A nanobody on the ClpS core domain of Emiliania huxleyi, followed one mutation at a time

The target is the adaptor protein ClpS core domain-containing protein from Emiliania huxleyi.

Target sequence: KFKLLLFNDTMNKREYVARILQQSVPGLTAADAYLIMQKAHKSGMAVVGVFELAEAYCDLLKAGGLIASVTEDE

Starting nanobody, with residues in both chains numbered in order from the first one shown: QVQLQESGGGLVQAGGSLRLSCAASGYTISNYAVGWYRQAPGKEREFVAAINSIGITAYADSVKGRFTISRDNAKNTVYLQMNSLKPEDTAVYYCAASYWANPSKAYWGQGTQVTVSS

Modelled complex:
């Protein structure tokens, strides 16, 4: 399983970022997506979660115009 | 019980085309991201393509321009159209989607073999 990361995004509106998160990553409520977006904005980066399919979600987030990456979850 | 069933694999000559299907039961695929993965003998499973709930698609660099993922919500089925096939595309192809109850985990299909001869 891999850790999915979201990075701060100055190009997209906050509402758009949260919507793309919720539509691409399973198990996120609207509130979860907003909190993750806010953490990325405040701290530069937020952990979205740990997923077996994290690479697919990362590539979907990037296709939606967001800045994302995966890293190994030890 | 959720099941994902791949079909459409087979033997094809290089340059040819195949369309894979992933039919879902017990699971409404239009609400989730669904992906295609592949595994060649002795190699790790690798990402191929995914589609999210609003139709945004993503592809591995090695298949961009040749493969197209799509979804038919009425049939609860995801497709992978594979064109311009190469011998290096030879693999077992799997579809996968997340568990509703534990989204960190995935449902995997049984896989369908694609063999591309030169």
């Amino acid at each position: 399983k891999f850790k999915l990361l979201l990075f701060n995004d100055t190009m997209n509106k906050r509402e758009y970022v949260a919507r793309i998160l919720q539509q691409s990553v399973p198990g996120l409520t609207a509130a979860d997506a907003y909190l993750i977006m806010q953490k990325a904005h405040k701290s530069g980066m937020a952990v979205v979660g740990v997923f077996e399919l994290a690479e697919a979600y990362c590539d979907l987030l990037k296709a939606g115009g967001l800045i994302a990456s995966v890293t190994e979850d030890e | 019980q959720v099941q994902l069933q791949e079909s459409g694999g087979g033997l094809v000559q290089a340059g040819g085309s195949l369309r894979l299907s992933c039919a879902a039961s017990g699971y409404t695929i239009s609400n989730y991201a669904v992906g295609w993965y592949r595994q060649a003998p002795g190699k790790e499973r690798e990402f191929v393509a995914a589609i999210n709930s609003i139709g945004i698609t993503a592809y591995a660099d090695s298949v961009k321009g040749r493969f197209t993922i799509s979804r038919d919500n009425a049939k609860n089925t995801v497709y992978l159209q594979m064109n311009s096939l190469k011998p290096e595309d030879t693999a077992v192809y799997y579809c996968a989607a997340s568990y509703w109850a534990n989204p960190s985990k995935a449902y995997w299909g049984q896989g369908t073999q694609v063999t591309v001869s030169s």

Every structure and every change in binding described here was computed, not measured at the bench.

The first round joined two neighbouring mutations in the nanobody's second binding loop (CDR2), N52S/S53E. Together they are expected to reduce affinity sharply. In the starting design, N52 lay against Q23, S24 and L60 of the target and hydrogen-bonded to S24, while S53 made several hydrogen bonds to Q23, through both its backbone and its side chain. With the mutations, the model could not settle on a reliable placement of the two proteins, so the new contacts cannot be read. A likely reason is that serine is shorter than asparagine and lacks its amide group, while glutamate puts a long, charged side chain where a small one had fitted. The pair cannot be split, and the starting design stayed the best design so far.

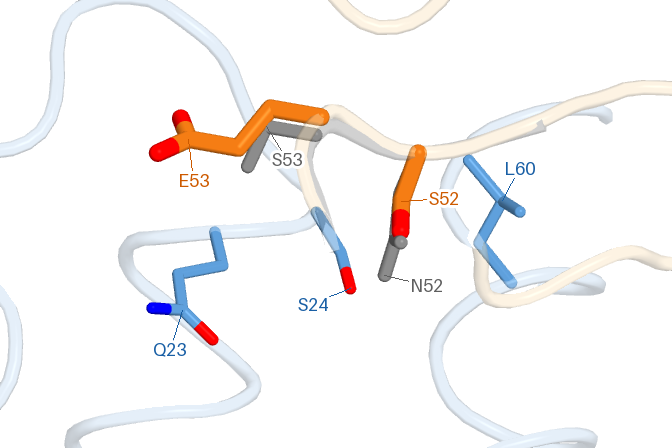
N52S and S53E in the nanobody, with target residues Q23, S24 and L60; the old side chains are gray, the new ones orange and the target's residues blue. Only one of the repeated predictions is pictured each time, with dashes for its possible hydrogen bonds; the discussion ignores those that don't recur across predictions.

The second round made one mutation at the same CDR2 position, N52T. It is predicted to be very harmful, and this time nothing else changed, so the loss belongs to position 52. Again the model gave no dependable arrangement to inspect. Threonine keeps a hydroxyl group but not the amide of asparagine, and that amide may be what suits the polar surface at Q23 and S24. The best design so far was unchanged.

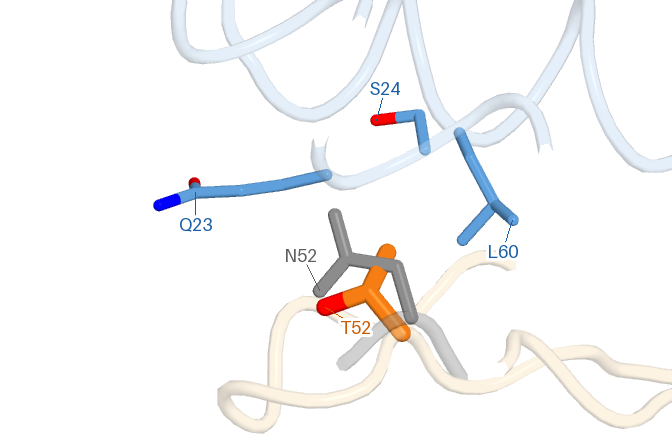
N52T in the nanobody, beside target residues Q23, S24 and L60.

The third round moved to the third binding loop (CDR3) with S98D. Computed binding goes down by a large margin. S98 had rested against P26, in a loop of the target, and the model found no trustworthy position for aspartate in its place. Aspartate carries a negative charge, and an apolar proline offers that charge no partner, which may be part of the problem. The mutation was not carried forward.

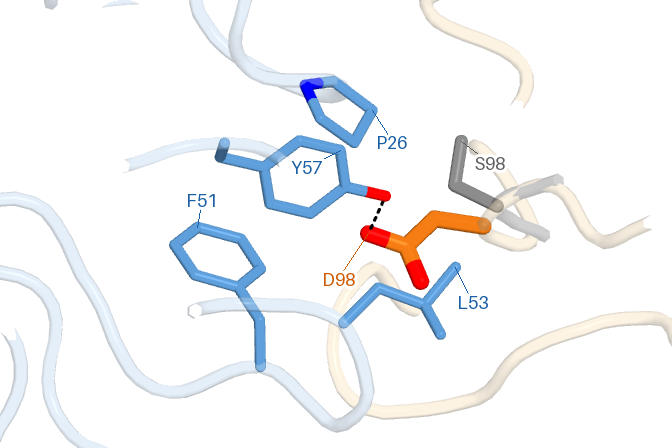
S98D in the nanobody, with target residues P26, F51, L53 and Y57.

The fourth round tested P103T, also in CDR3. It is predicted to be harmless, with binding about level with that of the best design so far. P103 had sat against P26 and G27 of the target, and T103 touched the same two residues. Elsewhere, I56 of the nanobody picked up a contact with G64. Threonine is close to proline in size, which may be why the swap changed so little. With no gain to keep, P103 stayed.

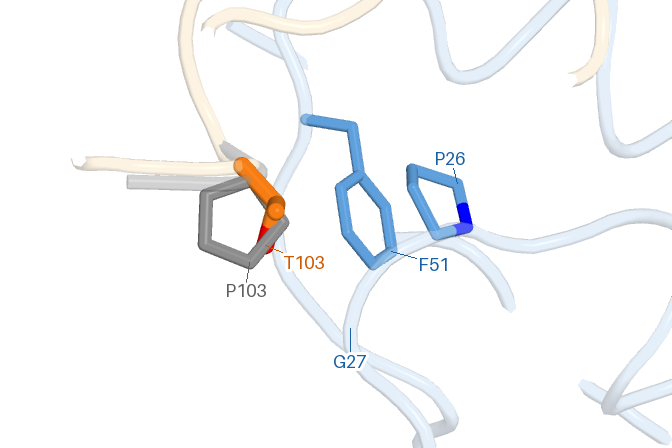
P103T in the nanobody, near target residues P26, G27 and F51.

The fifth round paired N52H in CDR2 with A97G in CDR3. The combination is expected to reduce affinity severely. N52 was still the residue touching Q23, S24 and L60 and hydrogen-bonding to S24, whereas A97 only grazed L53. Neither new residue could be placed with any certainty. Histidine is polar like asparagine, but it is bulkier and carries a ring instead of an amide, so it may not fit the same space. Some of the loss could still come from A97G, and neither mutation was kept.

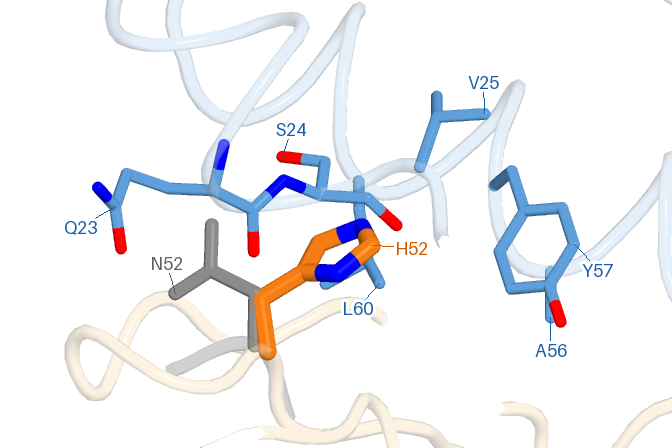
N52H laid onto the earlier design's pose, with target residues Q23, S24, V25, A56, Y57 and L60.

The sixth round combined A33I, in the first binding loop (CDR1), with N52S. Computed binding goes down steeply. A33 had made a small apolar contact with Y57 of the target, and N52 held its usual place by Q23, S24 and L60. The model lost its grip on the complex, so no new contacts can be described. Isoleucine is much larger than alanine and might crowd Y57, but N52S changed at the same time and the blame cannot be divided. The best design so far stood.

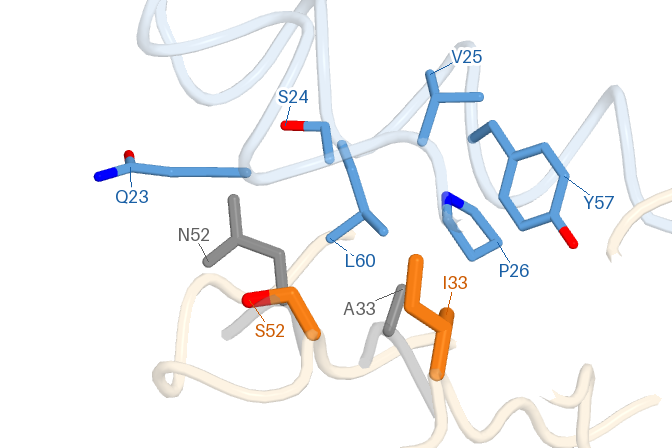
A33I and N52S in the nanobody, with target residues Q23, S24, V25, P26, Y57 and L60.

The seventh round changed position 33 alone, with A33Y. This mutation is predicted to be harmful, though less drastically than the mutations at N52. The arrangement was readable here: Y33 kept the contact with Y57 and added P26 and L60. I56 also reached G64, and S104 reached F51, while the hydrogen bond from W108 of the nanobody to E52 of the target disappeared. More contact did not mean better predicted binding. Tyrosine's bulk may force small adjustments that cost more than the added contacts return. A33 remained.

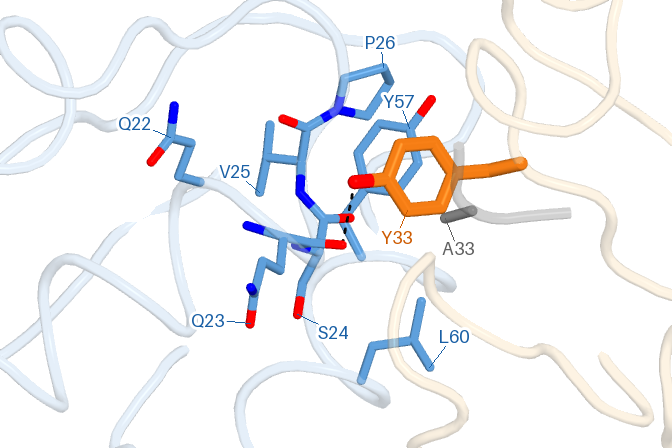
A33Y in the nanobody, with target residues Q22, Q23, S24, V25, P26, Y57 and L60.

The eighth round brought together A58I in CDR2 and S98M in CDR3. As a pair they are expected to reduce affinity greatly. A58 had touched D59 and L60 on a target helix, and S98 had touched P26. No dependable arrangement came out for either replacement. Both new side chains are larger and more apolar than the ones they replaced, so a lack of room is a reasonable suspicion, but the round cannot show which of them did the damage. Neither was carried forward.

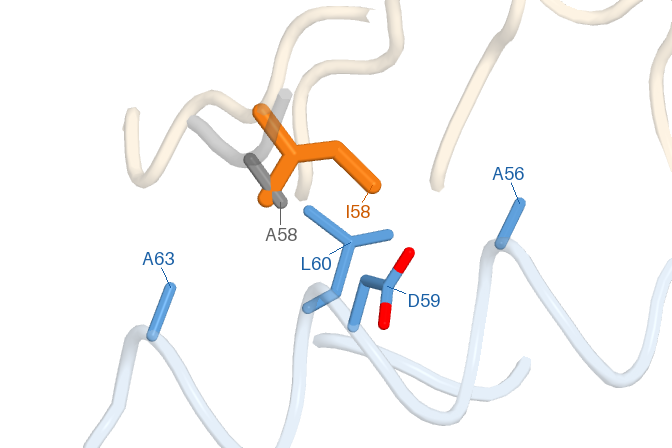
A58I in the nanobody, beside target residues A56, D59, L60 and A63.

The ninth round tested S104G in CDR3. Computed binding goes up, and the mutation was adopted into the best design so far. At first sight the contacts argue against this: the hydrogen bond from S104 to K1 of the target was lost, and so was the one from W108 to E52. What survived was the hydrogen bond between the backbone of residue 104 and the backbone of E52. Perhaps glycine, with no side chain, lets the loop settle more easily around that backbone bond, but the contacts alone do not explain the gain.

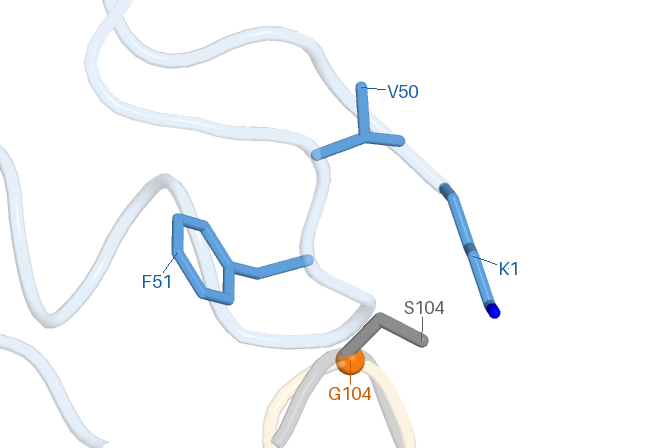
S104G in the nanobody, with target residues K1, V50 and F51.

The tenth round, now building on G104, was S98V. It is predicted to be very harmful. In the best design so far, S98 touched P26 and also hydrogen-bonded to Y57. With valine, the model no longer offered a credible placement. Valine is apolar and uncharged, so it might have been expected to get along with P26, and the charge of aspartate cannot be the only thing this position rejects. The contacts do not say what else is wrong. S98 stayed.

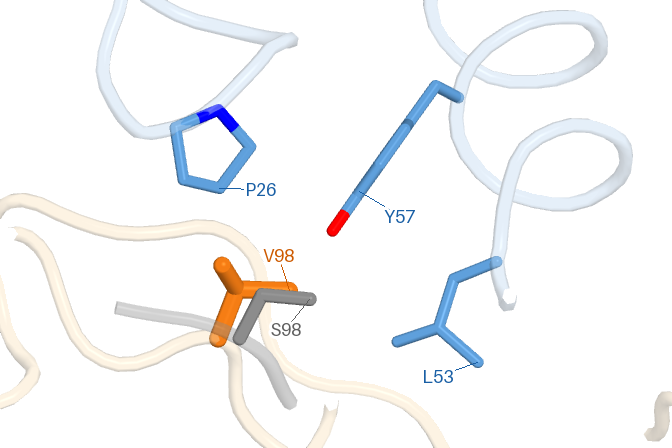
S98V in the nanobody, near target residues P26, L53 and Y57.

The eleventh round joined N52S with G104D. Together they are expected to reduce affinity by a wide margin. N52 had kept its contacts with Q23, S24 and L60 and its hydrogen bond to S24, and G104 had kept its backbone bond to E52. Neither replacement could be located reliably. Aspartate brings a negative charge close to the negative E52, which could be unfavorable, but N52S is just as plausible a culprit. Both mutations were dropped.

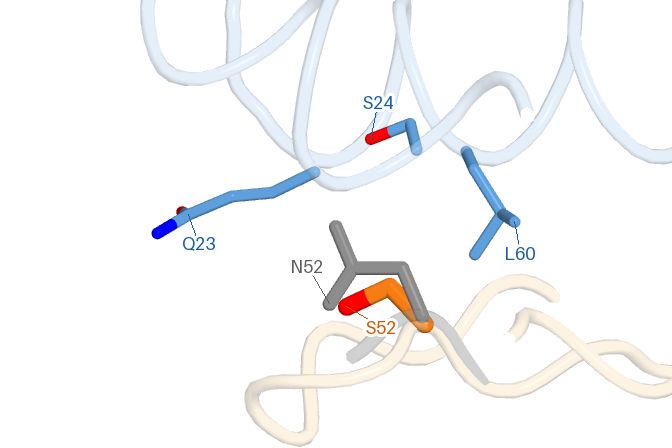
N52S in the nanobody, with target residues Q23, S24 and L60.

The twelfth round was a single mutation in CDR3, A96L. Computed binding goes down dramatically. A96 had rested against L53, a loop residue of the target, and the model could not place leucine there with any assurance. Leucine is as apolar as alanine, so polarity is unlikely to be the trouble; its greater size is the simpler guess. A96 was retained.

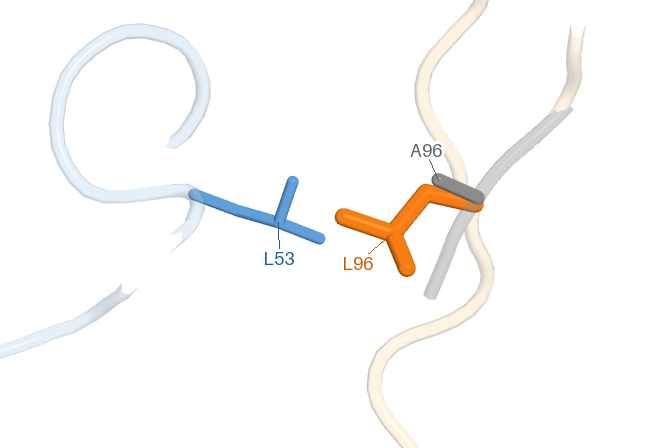
A96L laid onto the earlier design's pose, with target residue L53.

The thirteenth round combined A33P in CDR1 with W100T in CDR3. The pair is predicted to be helpful, and both mutations were carried forward. A33 had touched only Y57, while P33 touched S24 and P26 as well. At position 100, the large tryptophan had merely skimmed G27, and the smaller threonine did the same. Proline's compact, apolar side chain may add contact at little cost, but the two mutations were never separated, so the gain belongs to the pair.

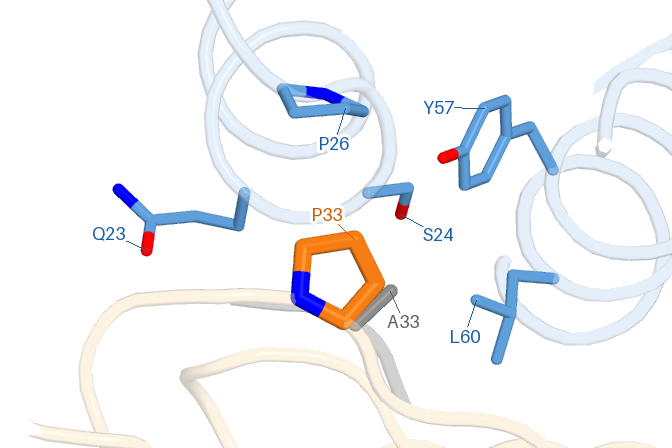
A33P in the nanobody, with target residues Q23, S24, P26, Y57 and L60.

The fourteenth round returned to N52T, now in the improved design. It is again expected to reduce affinity strongly, and here the altered contacts could be read. T52 still touched S24 and L60, but it no longer touched Q23 and had lost the hydrogen bond to S24. Its neighbour S53 also lost two hydrogen bonds to Q23, one between the two backbones and one from the serine side chain to the target's backbone. Replacing the amide seems to disturb more than one residue's bonds. N52 was kept.

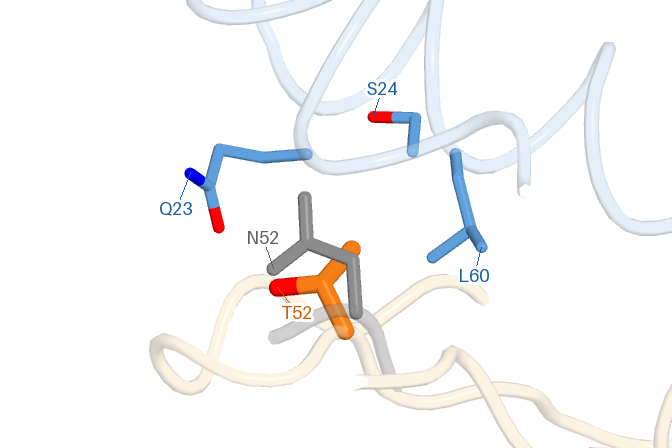
N52T in the nanobody, beside target residues Q23, S24 and L60.

The fifteenth round put P33V in CDR1 together with T57V in CDR2. Computed binding goes down heavily. V33 touched everything P33 had touched, S24, P26 and Y57, and gained L60. Residue 57 of the nanobody brushed L60 and A63 lightly both before and after. W108 regained its hydrogen bond to E52, while P103 lost its contact with P26. That one lost contact looks too small for so large a drop, so the contacts leave the result unexplained, and the two mutations cannot be told apart. P33 and T57 remained.

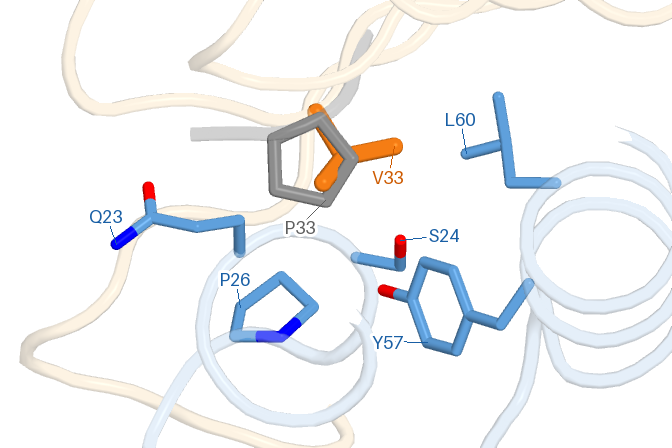
P33V in the nanobody, with target residues Q23, S24, P26, Y57 and L60.

The sixteenth round made two mutations in CDR3, S98P/N102D. Together they are predicted to be helpful, and both joined the best design so far. P98 kept the contact with P26 but gave up the hydrogen bond to Y57. Residue 102 had no lasting contact with the target in either form, and W108 again hydrogen-bonded to E52. Proline is compact and rigid, which may help hold the loop in shape, but N102D could have contributed too.

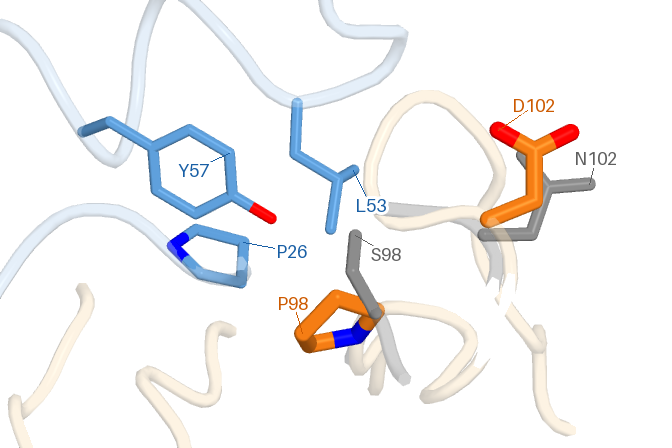
S98P and N102D in the nanobody, with target residues P26, L53 and Y57.

The seventeenth round paired N31G in CDR1 with A101S in CDR3. The pair is predicted to be harmless, leaving binding about where it was. Neither position had a lasting contact with the target before or after, which fits the flat result. P33 did lose its contact with S24, with no clear penalty. Neither mutation was adopted.

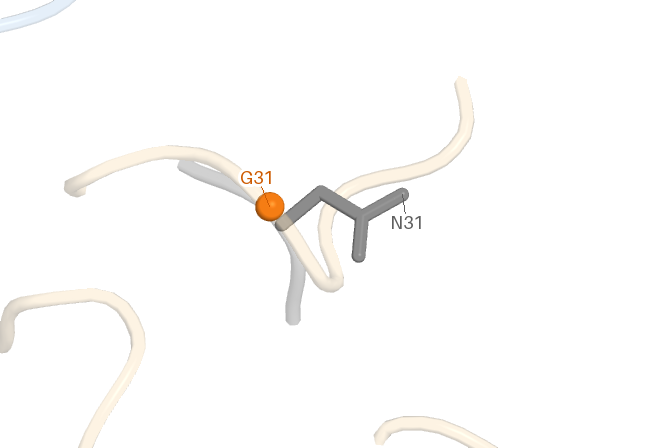
N31G in the nanobody, where no target residue lies close enough to be drawn.

The eighteenth round was Y32K in CDR1. Computed binding stays essentially level. Neither tyrosine nor lysine held any steady contact with the target, so even a change from an aromatic ring to a positive charge had little to act on. Y32 stayed in the best design so far.

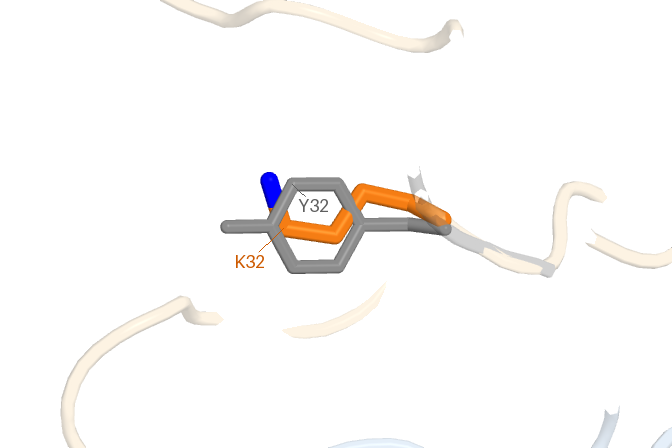
Y32K in the nanobody, where no target residue lies close enough to be drawn.

The nineteenth round joined N31G with Y99S, the latter in CDR3. This pair, too, is expected to leave affinity about the same. Neither residue met the target directly in either version. Around them, D102 formed a salt bridge with K1 and I56 gained G64, while F47 lost E55. These small exchanges may roughly cancel. The mutations were not kept.

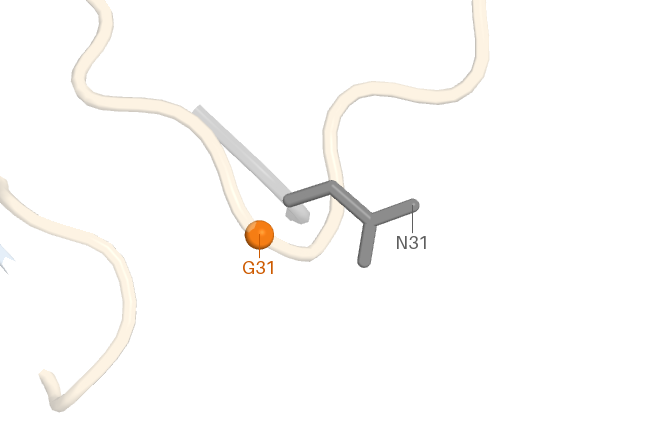
N31G in the nanobody, where no target residue lies close enough to be drawn.

The best design overall is therefore the one reached in the sixteenth round, carrying A33P, S98P, W100T, N102D and S104G. Its predicted binding is far better than that of the starting nanobody.

Final nanobody sequence: QVQLQESGGGLVQAGGSLRLSCAASGYTISNYPVGWYRQAPGKEREFVAAINSIGITAYADSVKGRFTISRDNAKNTVYLQMNSLKPEDTAVYYCAAPYTADPGKAYWGQGTQVTVSS

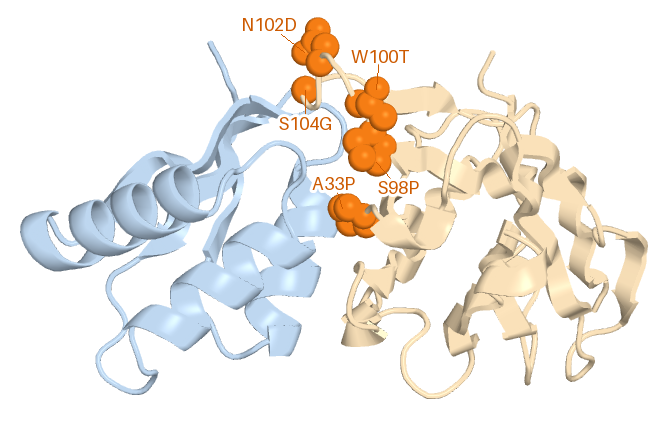
The whole final complex, with the target in pale blue, the nanobody in pale orange and the side chains that differ from the start shown as orange spheres.

What the predictions favor for this target begins with polar residues in CDR2 facing Q23 and S24. Asparagine at 52 is the clearest requirement: threonine alone was strongly unfavorable in two different backgrounds, and serine and histidine failed in every combination tried. S53 beside it supplies hydrogen bonds to Q23, though its only replacement, glutamate, was tested together with N52S.

Where the nanobody meets L53, P26 and Y57, the predictions favor small or compact side chains. Alanine at 96 suits L53, and leucine there should be avoided. At 98, aspartate and valine were each strongly unfavorable alone and methionine failed alongside A58I, while proline belonged to a helpful pair. At 33, proline also came in a helpful pair; tyrosine alone was harmful, and isoleucine and valine failed only in company. Alanine at 58, against D59 and L60, is best left alone, though that warning too rests on a pair.

At 104, glycine is favored on its own evidence. It keeps the backbone bond to E52, and the lost hydrogen bond to K1 was evidently not essential in the model. Position 103 accepts proline or threonine, while 31, 32, 99 and 101 sit away from lasting contact and tolerated the mutations tried there. Y37, F47, A50, I54, I56, A106 and W108 also line the predicted interface, but none was mutated, so their importance is untested.

The broader lesson is that counting contacts is a poor guide here. Tyrosine and valine at 33 gained contacts in rounds where predicted binding fell, and S104G lost hydrogen bonds while predicted binding rose. The predictions favor keeping the polar contacts at N52, keeping side chains compact around L53, P26 and Y57, and testing paired mutations separately before crediting either one.